Interviewer: The target is tRNA-specific adenosine deaminase from Vampirovibrio: MTSQNPHIPFMQAALAVAEQALPQDVPVGAVLIKKGQIICQAHNRREIDHNPIGHAEILCLEMAGNTLKNWRLSSCTLYVTLEPCPMCLSAILQARIDTLVYGASDPVMGACGSAMNLLPSSGGPKVIQSILETESRAMLKTFFKDRR

The starting design is a 76-residue minibinder: GLSEELKAKIKYAKELLEDYIYLYGREYMRGLQVALYQYYKNKIKSDEFRNMSKEEQENVKDQLIVAKELIDKLDS

Modelled complex:
Amino acid sequence: MTSQNPHIPFMQAALAVAEQALPQDVPVGAVLIKKGQIICQAHNRREIDHNPIGHAEILCLEMAGNTLKNWRLSSCTLYVTLEPCPMCLSAILQARIDTLVYGASDPVMGACGSAMNLLPSSGGPKVIQSILETESRAMLKTFFKDRR
Amino acid sequence: GLSEELKAKIKYAKELLEDYIYLYGREYMRGLQVALYQYYKNKIKSDEFRNMSKEEQENVKDQLIVAKELIDKLDS
């Protein structure tokens, strides 16, 4: 039973959100947590919404700012099923996110240490990786299977 | 040869790359992978690398191999 890790339930929620992007969009999902509660959730909507920057992270940050009436998202934790790219990591840093938790590594565009490392040496979010990585990668493979 | 774990990582990376080619274009993605390849090639020669843990050193070597494999795919 993996329920002892406090990050697992929230990554499970992000994975459930990610599945809703299928089959049109890459199944990446995100949830944003403040004080132990999910306040926003989103999945990739690039194809669905014709939004060139419609990544789960960007949509989640945007909704959180509107919900909290504050662009500073300090004390928030962002769970995302795939390691953020440079666009999304920059947005996460600007939003002052306290903790970033991601599932699968991205060896092509992952900006948190897999392809490149754009995290500041100090003053950035805490980063927790590989939470439900196998499950997150498996969901991405369903999308890639359709593209073979 | 390459470990089975690294081979699987390379296959996964090549699948992700197809989506990124769609988003950014082949030329941009190649330039990025060449830059990453050069960066990690130089990092392996550095004092920073020599002071890394064994696990960290393996990750840098894997990053170099992955970048090379993606360049080869983009050139094929």
């Amino acid at each position: 039973m993996t329920s002892q890790n406090p990050h697992i339930p929230f990554m499970q929620a992000a994975l459930a959100v990610a599945e809703q992007a299928l089959p049109q969009d890459v199944p990446v999902g995100a949830v944003l947590i403040k004080k132990g509660q999910i306040i926003c959730q989103a999945h990739n909507r690039r194809e669905i919404d014709h939004n060139p920057i419609g990544h789960a992270e960007i949509l989640c940050l945007e909704m959180a700012g509107n919900t909290l009436k504050n662009w500073r998202l300090s004390s928030c934790t962002l769970y995302v099923t795939l390691e953020p790219c440079p666009m999304c990591l920059s947005a996460i840093l600007q939003a002052r996110i306290d903790t970033l938790v991601y599932g699968a590594s991205d060896p092509v565009m992952g900006a948190c240490g897999s392809a490149m490392n754009l995290l500041p040496s100090s003053g950035g979010p805490k980063v927790i990786q590989s939470i439900l990585e196998t499950e997150s990668r498996a969901m991405l493979k369903t999308f890639f299977k359709d593209r073979r | 040869g390459l470990s089975e774990e690294l081979k699987a990582k390379i296959k996964y990376a090549k699948e992700l790359l197809e989506d990124y080619i769609y988003l950014y274009g082949r030329e941009y993605m190649r330039g990025l992978q060449v830059a990453l390849y050069q960066y990690y090639k130089n990092k392996i020669k550095s004092d920073e690398f020599r002071n890394m843990s064994k696990e960290e050193q393996e990750n840098v070597k894997d990053q170099l191999i992955v970048a090379k494999e993606l360049i080869d795919k983009l050139d094929s």

Where do they meet?

Designer: Binder helices 1, 2 and 4 gather around the target loop from S105 to M116, and helix 1 also reaches target R46, R137 and F144. All structures and binding effects here are computed, not measured, and may be mistaken.

Interviewer: The first trial makes L36→F in helix 2, against target A115 and M116, and L70→Q in helix 4, against target V108. Does that damage the interface?

Designer: Yes, predicted binding suffers. F36 keeps the same partners, while Q70 only grazes target V108. Lost hydrophobic packing may contribute, and the start remains the parent sequence.

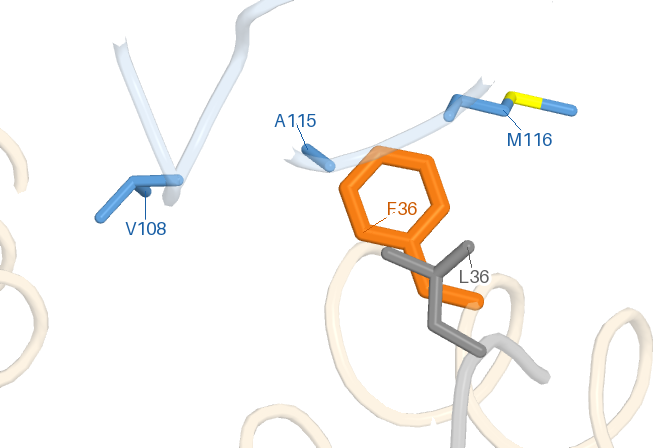
Binder L36→F beside target V108, A115 and M116, with the old side chain gray, the new orange and the target blue. Each close-up shows one of several predicted models, with close polar atoms joined by dashes; some don't hold up in repeat predictions, and the text doesn't count them.

Interviewer: Binder L17 in helix 1 grazes target V108, and Q63 in helix 4 hydrogen-bonds to the target backbone at G113 and S114. How would L17→V with Q63→R change engagement?

Designer: Predicted engagement strengthens, so both enter the parent sequence. V17 settles against target V108, R63 keeps the G113 bond and meets A115, and binder D19 gains a salt bridge to target R148. Either mutation could be responsible.

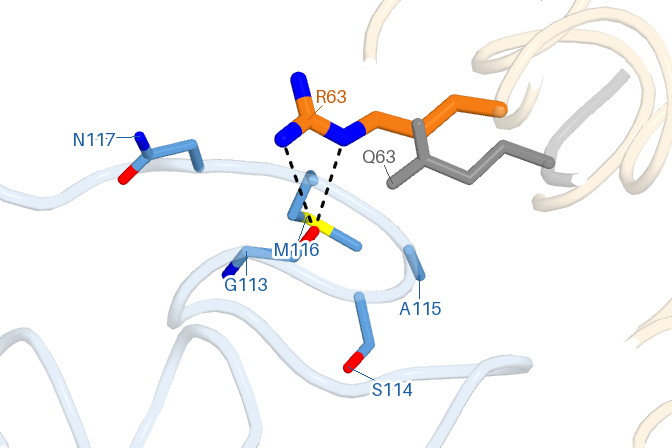
Binder Q63→R beside target G113, S114 and A115.

Interviewer: Is M29→T, where helix 2 touches target M109, favourable or unfavourable?

Designer: Neither; it looks neutral in the prediction and isn't kept. Binder positions 29 and 24 both lose target M109, suggesting those contacts are dispensable.

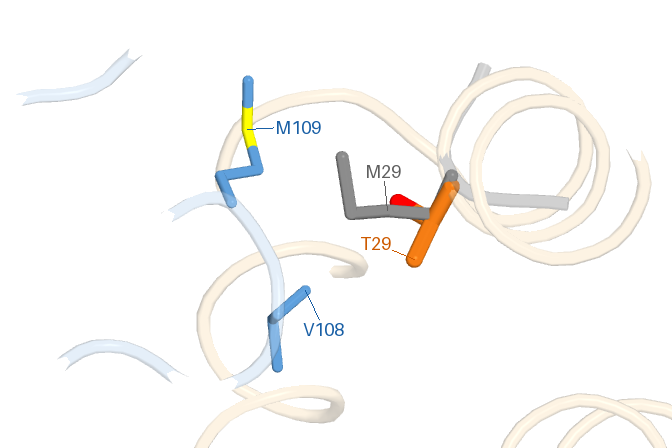
Binder M29→T near target V108 and M109.

Interviewer: Does A13→Y, where helix 1 rests on target P107, harm the interface?

Designer: Yes, predicted binding suffers greatly. Y13 still touches P107, but binder Y12 loses that proline and its bond to the target's S105 backbone. The bulky ring probably displaces its neighbour.

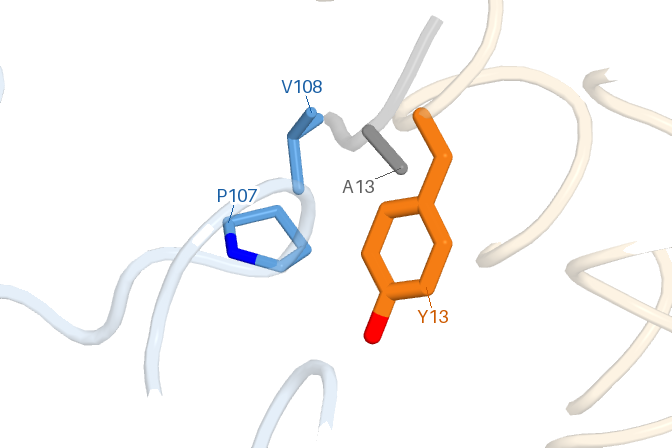
Binder A13→Y beside target P107 and V108.

Interviewer: Binder E18 and L70 now only brush target R148 and V108, respectively. What would E18→T with L70→H do?

Designer: Modelled engagement weakens sharply. T18 has no stable contact, and although H70 lies against target V108, binder Y12 again loses its backbone bond. Helix 1 may shift.

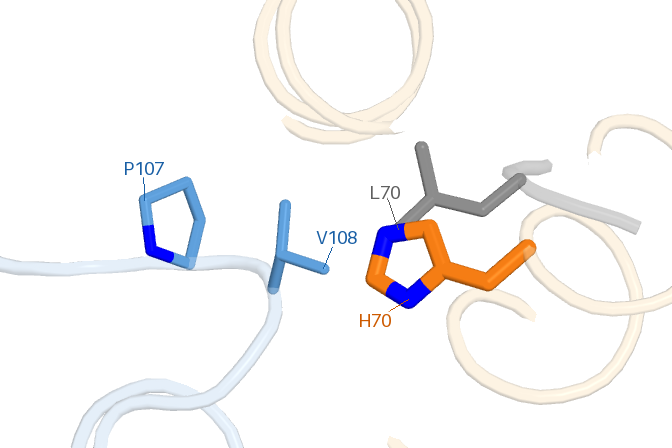
Binder L70→H beside target P107 and V108.

Interviewer: Is L32→I, in helix 2 against target M109, favourable?

Designer: It is predicted to be neutral, so the parent sequence stands. I32 scarcely reaches M109, perhaps because it branches nearer the backbone, and binder Y24 trades its packing on M109 for target R46.

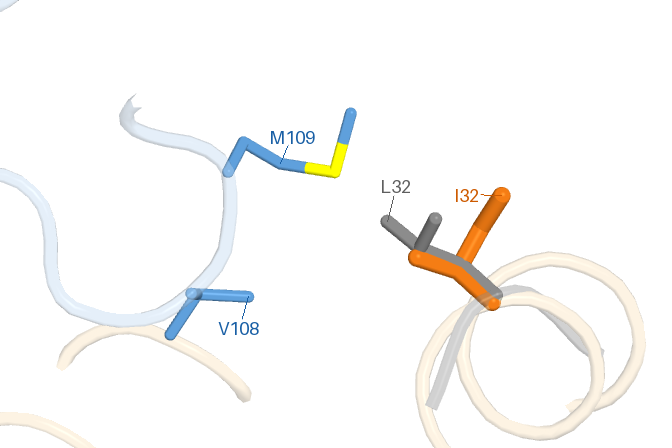
Binder L32→I near target V108 and M109.

Interviewer: Binder Y22 lies against target F144 and R147. Does Y22→H, with L32→M at the M109 contact, hurt?

Designer: Yes, binding is expected to suffer. M32 retains target M109, but H22 finds no steady partner, so the smaller ring may be the cost.

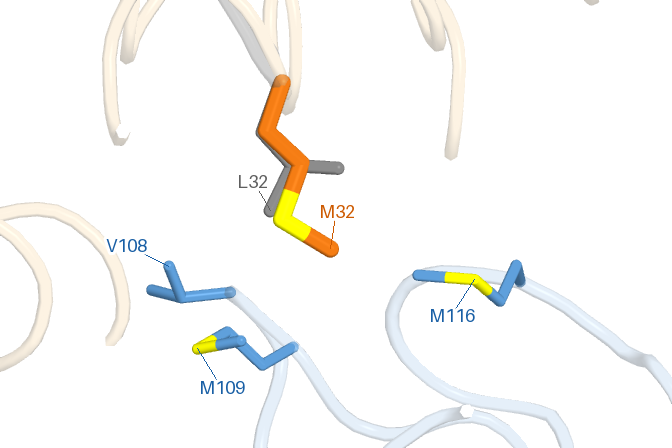
Binder L32→M near target V108, M109 and M116.

Interviewer: Binder Y12 bonds to the target's S105 backbone and touches P107 and R137, while L70 skims target V108. How would Y12→E with L70→I change engagement?

Designer: It weakens greatly in the prediction. E12 keeps the packing and forms a salt bridge with target R137, but loses the backbone bond; I70 remains marginal. Charge pairing may be a poor substitute for that tyrosine, though its effect isn't isolated.

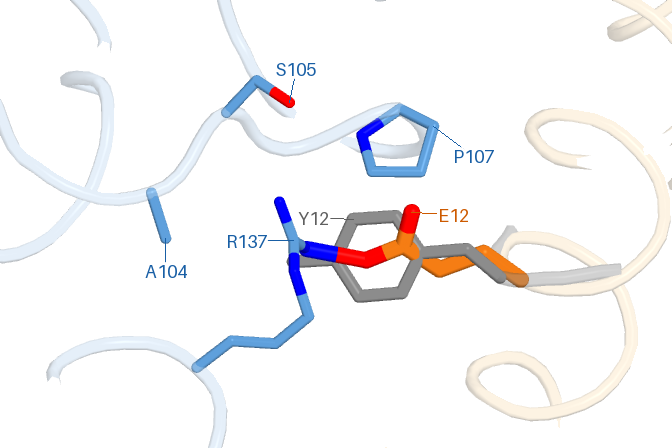
Binder Y12→E beside target S105, P107 and R137.

Interviewer: Take V17→T and M29→K, which replace residues touching target V108 and M109. Favourable or unfavourable?

Designer: Strongly unfavourable for predicted binding. No reliable bound arrangement emerges, so contacts cannot explain it. Polar groups plausibly suit these two hydrophobic partners poorly.

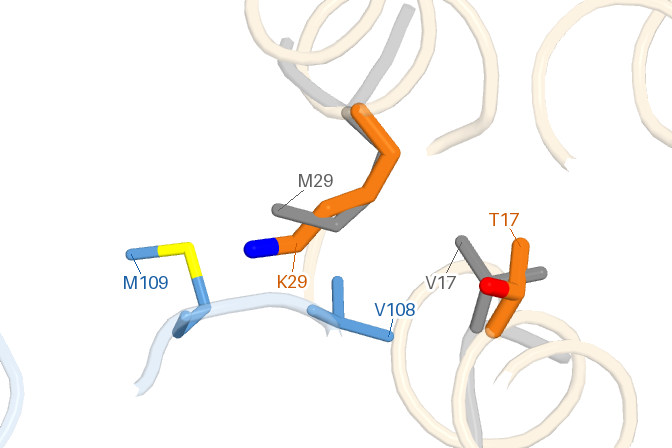
Binder V17→T and M29→K near target V108 and M109.

Interviewer: Binder D19 touches target F144 and pairs with R148, while R63 contacts target G113 and A115. Does D19→G with R63→Q damage the interface?

Designer: No, predicted binding holds, though neither is carried forward. G19 loses the salt bridge, Q63 bonds to target G113 and S114, and binder L16 and Y20 pick up target F144, possibly compensating.

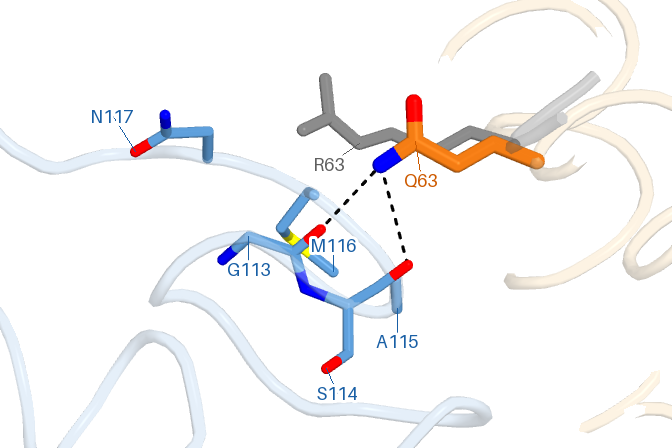
Binder R63→Q beside target G113, S114 and A115.

Interviewer: How about D19→E at that same salt bridge, with L70→F at the fringe of target V108?

Designer: Computed engagement falls steeply. F70 gains packing against V108, but E19 leaves target F144 and R148 for V26, and binder L23 loses both V26 and F144. Since the previous trial tolerates losing the bridge, added bulk rearranging the interface seems a likelier cause.

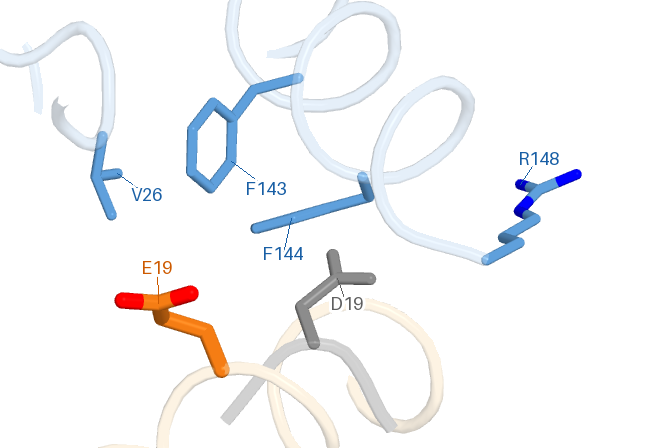
Binder D19→E among target V26, F144 and R148.

Interviewer: Binder Y24 in helix 1 hydrogen-bonds to target R46 and touches M109. Is Y24→E favourable or unfavourable?

Designer: Favourable, by prediction, and it joins the parent sequence. E24 forms a salt bridge with R46, which probably suits that positive side chain better than a neutral hydroxyl does. Binder K9 also gains a bond to the target's S114 backbone.

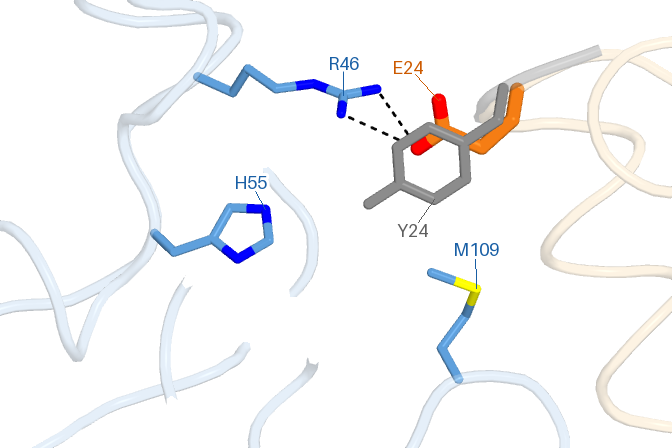
Binder Y24→E near target R46, H55 and M109.

Interviewer: Binder L23 sits against target V26 and F144, and R63 against target G113 and A115. Does L23→F with R63→H do harm?

Designer: Yes, modelled binding suffers. F23 touches target V26 and F143, binder Y22 loses F144 and R148, and H63 keeps A115 without the backbone bond. Crowding at 23 or shorter reach at 63 could explain it.

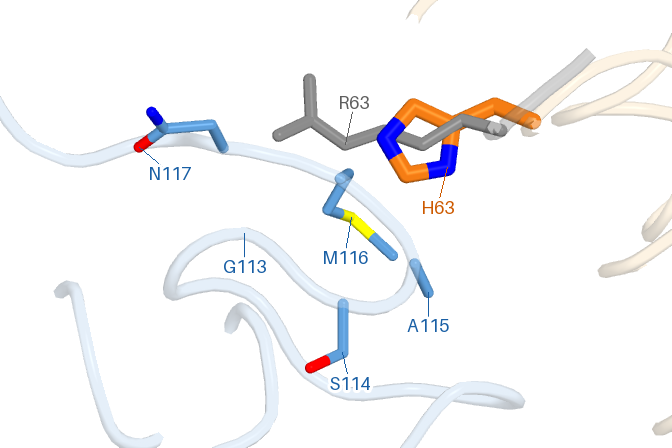
Binder R63→H beside target G113, S114 and A115.

Interviewer: How would L36→G, at the contact with target M116, change engagement?

Designer: It is predicted to weaken severely. G36 hardly reaches target A115 or M116, and binder K9 and Y40 lose their bonds to the loop's backbone. Glycine probably leaves a cavity and may loosen helix 2.

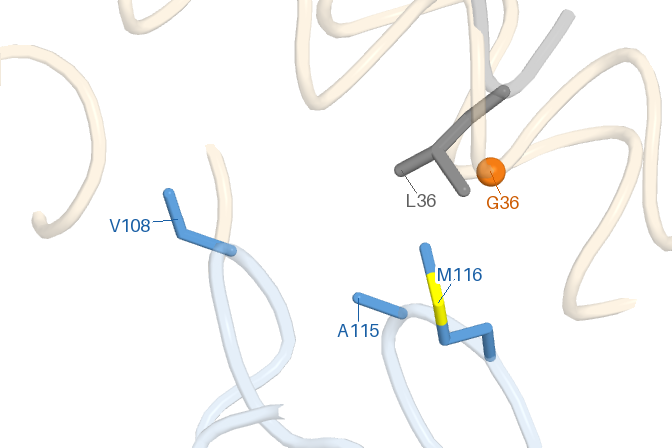
Binder L36→G near target V108, A115 and M116.

Interviewer: Binder L16 covers target D106, P107 and V108, and L32 touches target M109. Is L16→M with L32→Y favourable or unfavourable?

Designer: Favourable in the prediction, and both enter the parent sequence. M16 keeps all three partners, while Y32 spans target M109 and M116. The broader ring may cover the methionines better, but flexible M16 could also contribute.

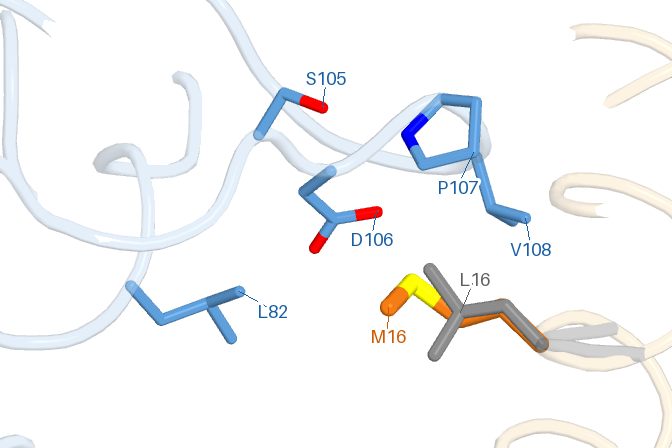
Binder L16→M beside target D106, P107 and V108.

Interviewer: Binder Y20 hydrogen-bonds to target D106 and rests on V108 and M109. Does Y20→E, with L23→K against target V26 and F144, damage the interface?

Designer: Yes, predicted binding suffers badly. K23 keeps both partners, but E20 loses the hydrogen bond and brings a negative charge close to target D106. Repulsion is a likely contributor.

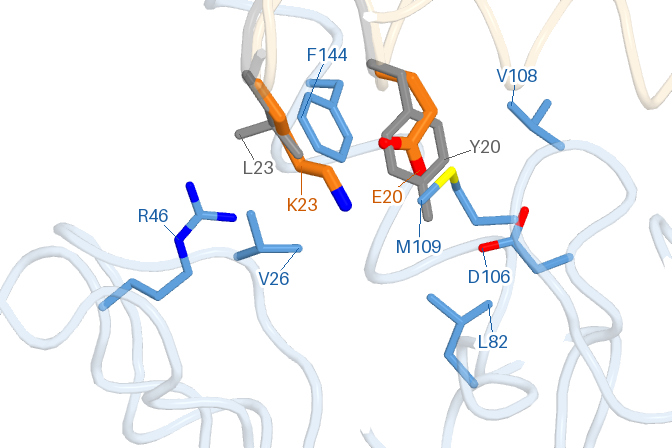
Binder Y20→E and L23→K near target V26, D106, V108 and F144.

Interviewer: Which design is best overall?

Designer: The one carrying L16→M, L17→V, Y24→E, L32→Y and Q63→R, predicted to be far better than the start, with a confidently modelled interface: GLSEELKAKIKYAKEMVEDYIYLEGREYMRGYQVALYQYYKNKIKSDEFRNMSKEEQENVKDRLIVAKELIDKLDS

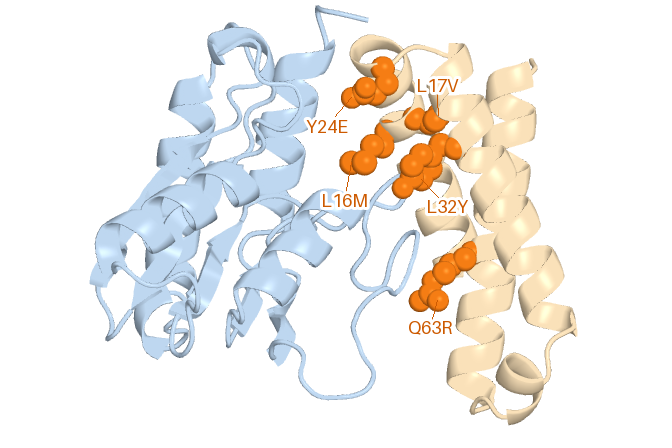
The final complex, with the target pale blue, the binder pale orange and side chains changed from the start as orange spheres.

Interviewer: What does this target want from a binder?

Designer: The predictions favour close hydrophobic cover of target P107, V108, M109 and M116, supplied by a small binder A13 alongside M16, V17, Y32 and L36. Around that, they favour binder Y12 and Y20 hydrogen-bonding to target S105 and D106, an acidic residue at 24 facing target R46, and Y22 and L23 against target F144. Arginine or glutamine at binder 63 can bond to the loop's backbone.

They disfavour a large ring at binder 13 and glycine at 36. Less certainly, because those mutations come in pairs, they also argue against an acid beside target D106, a polar residue at binder 17, and replacing binder L70.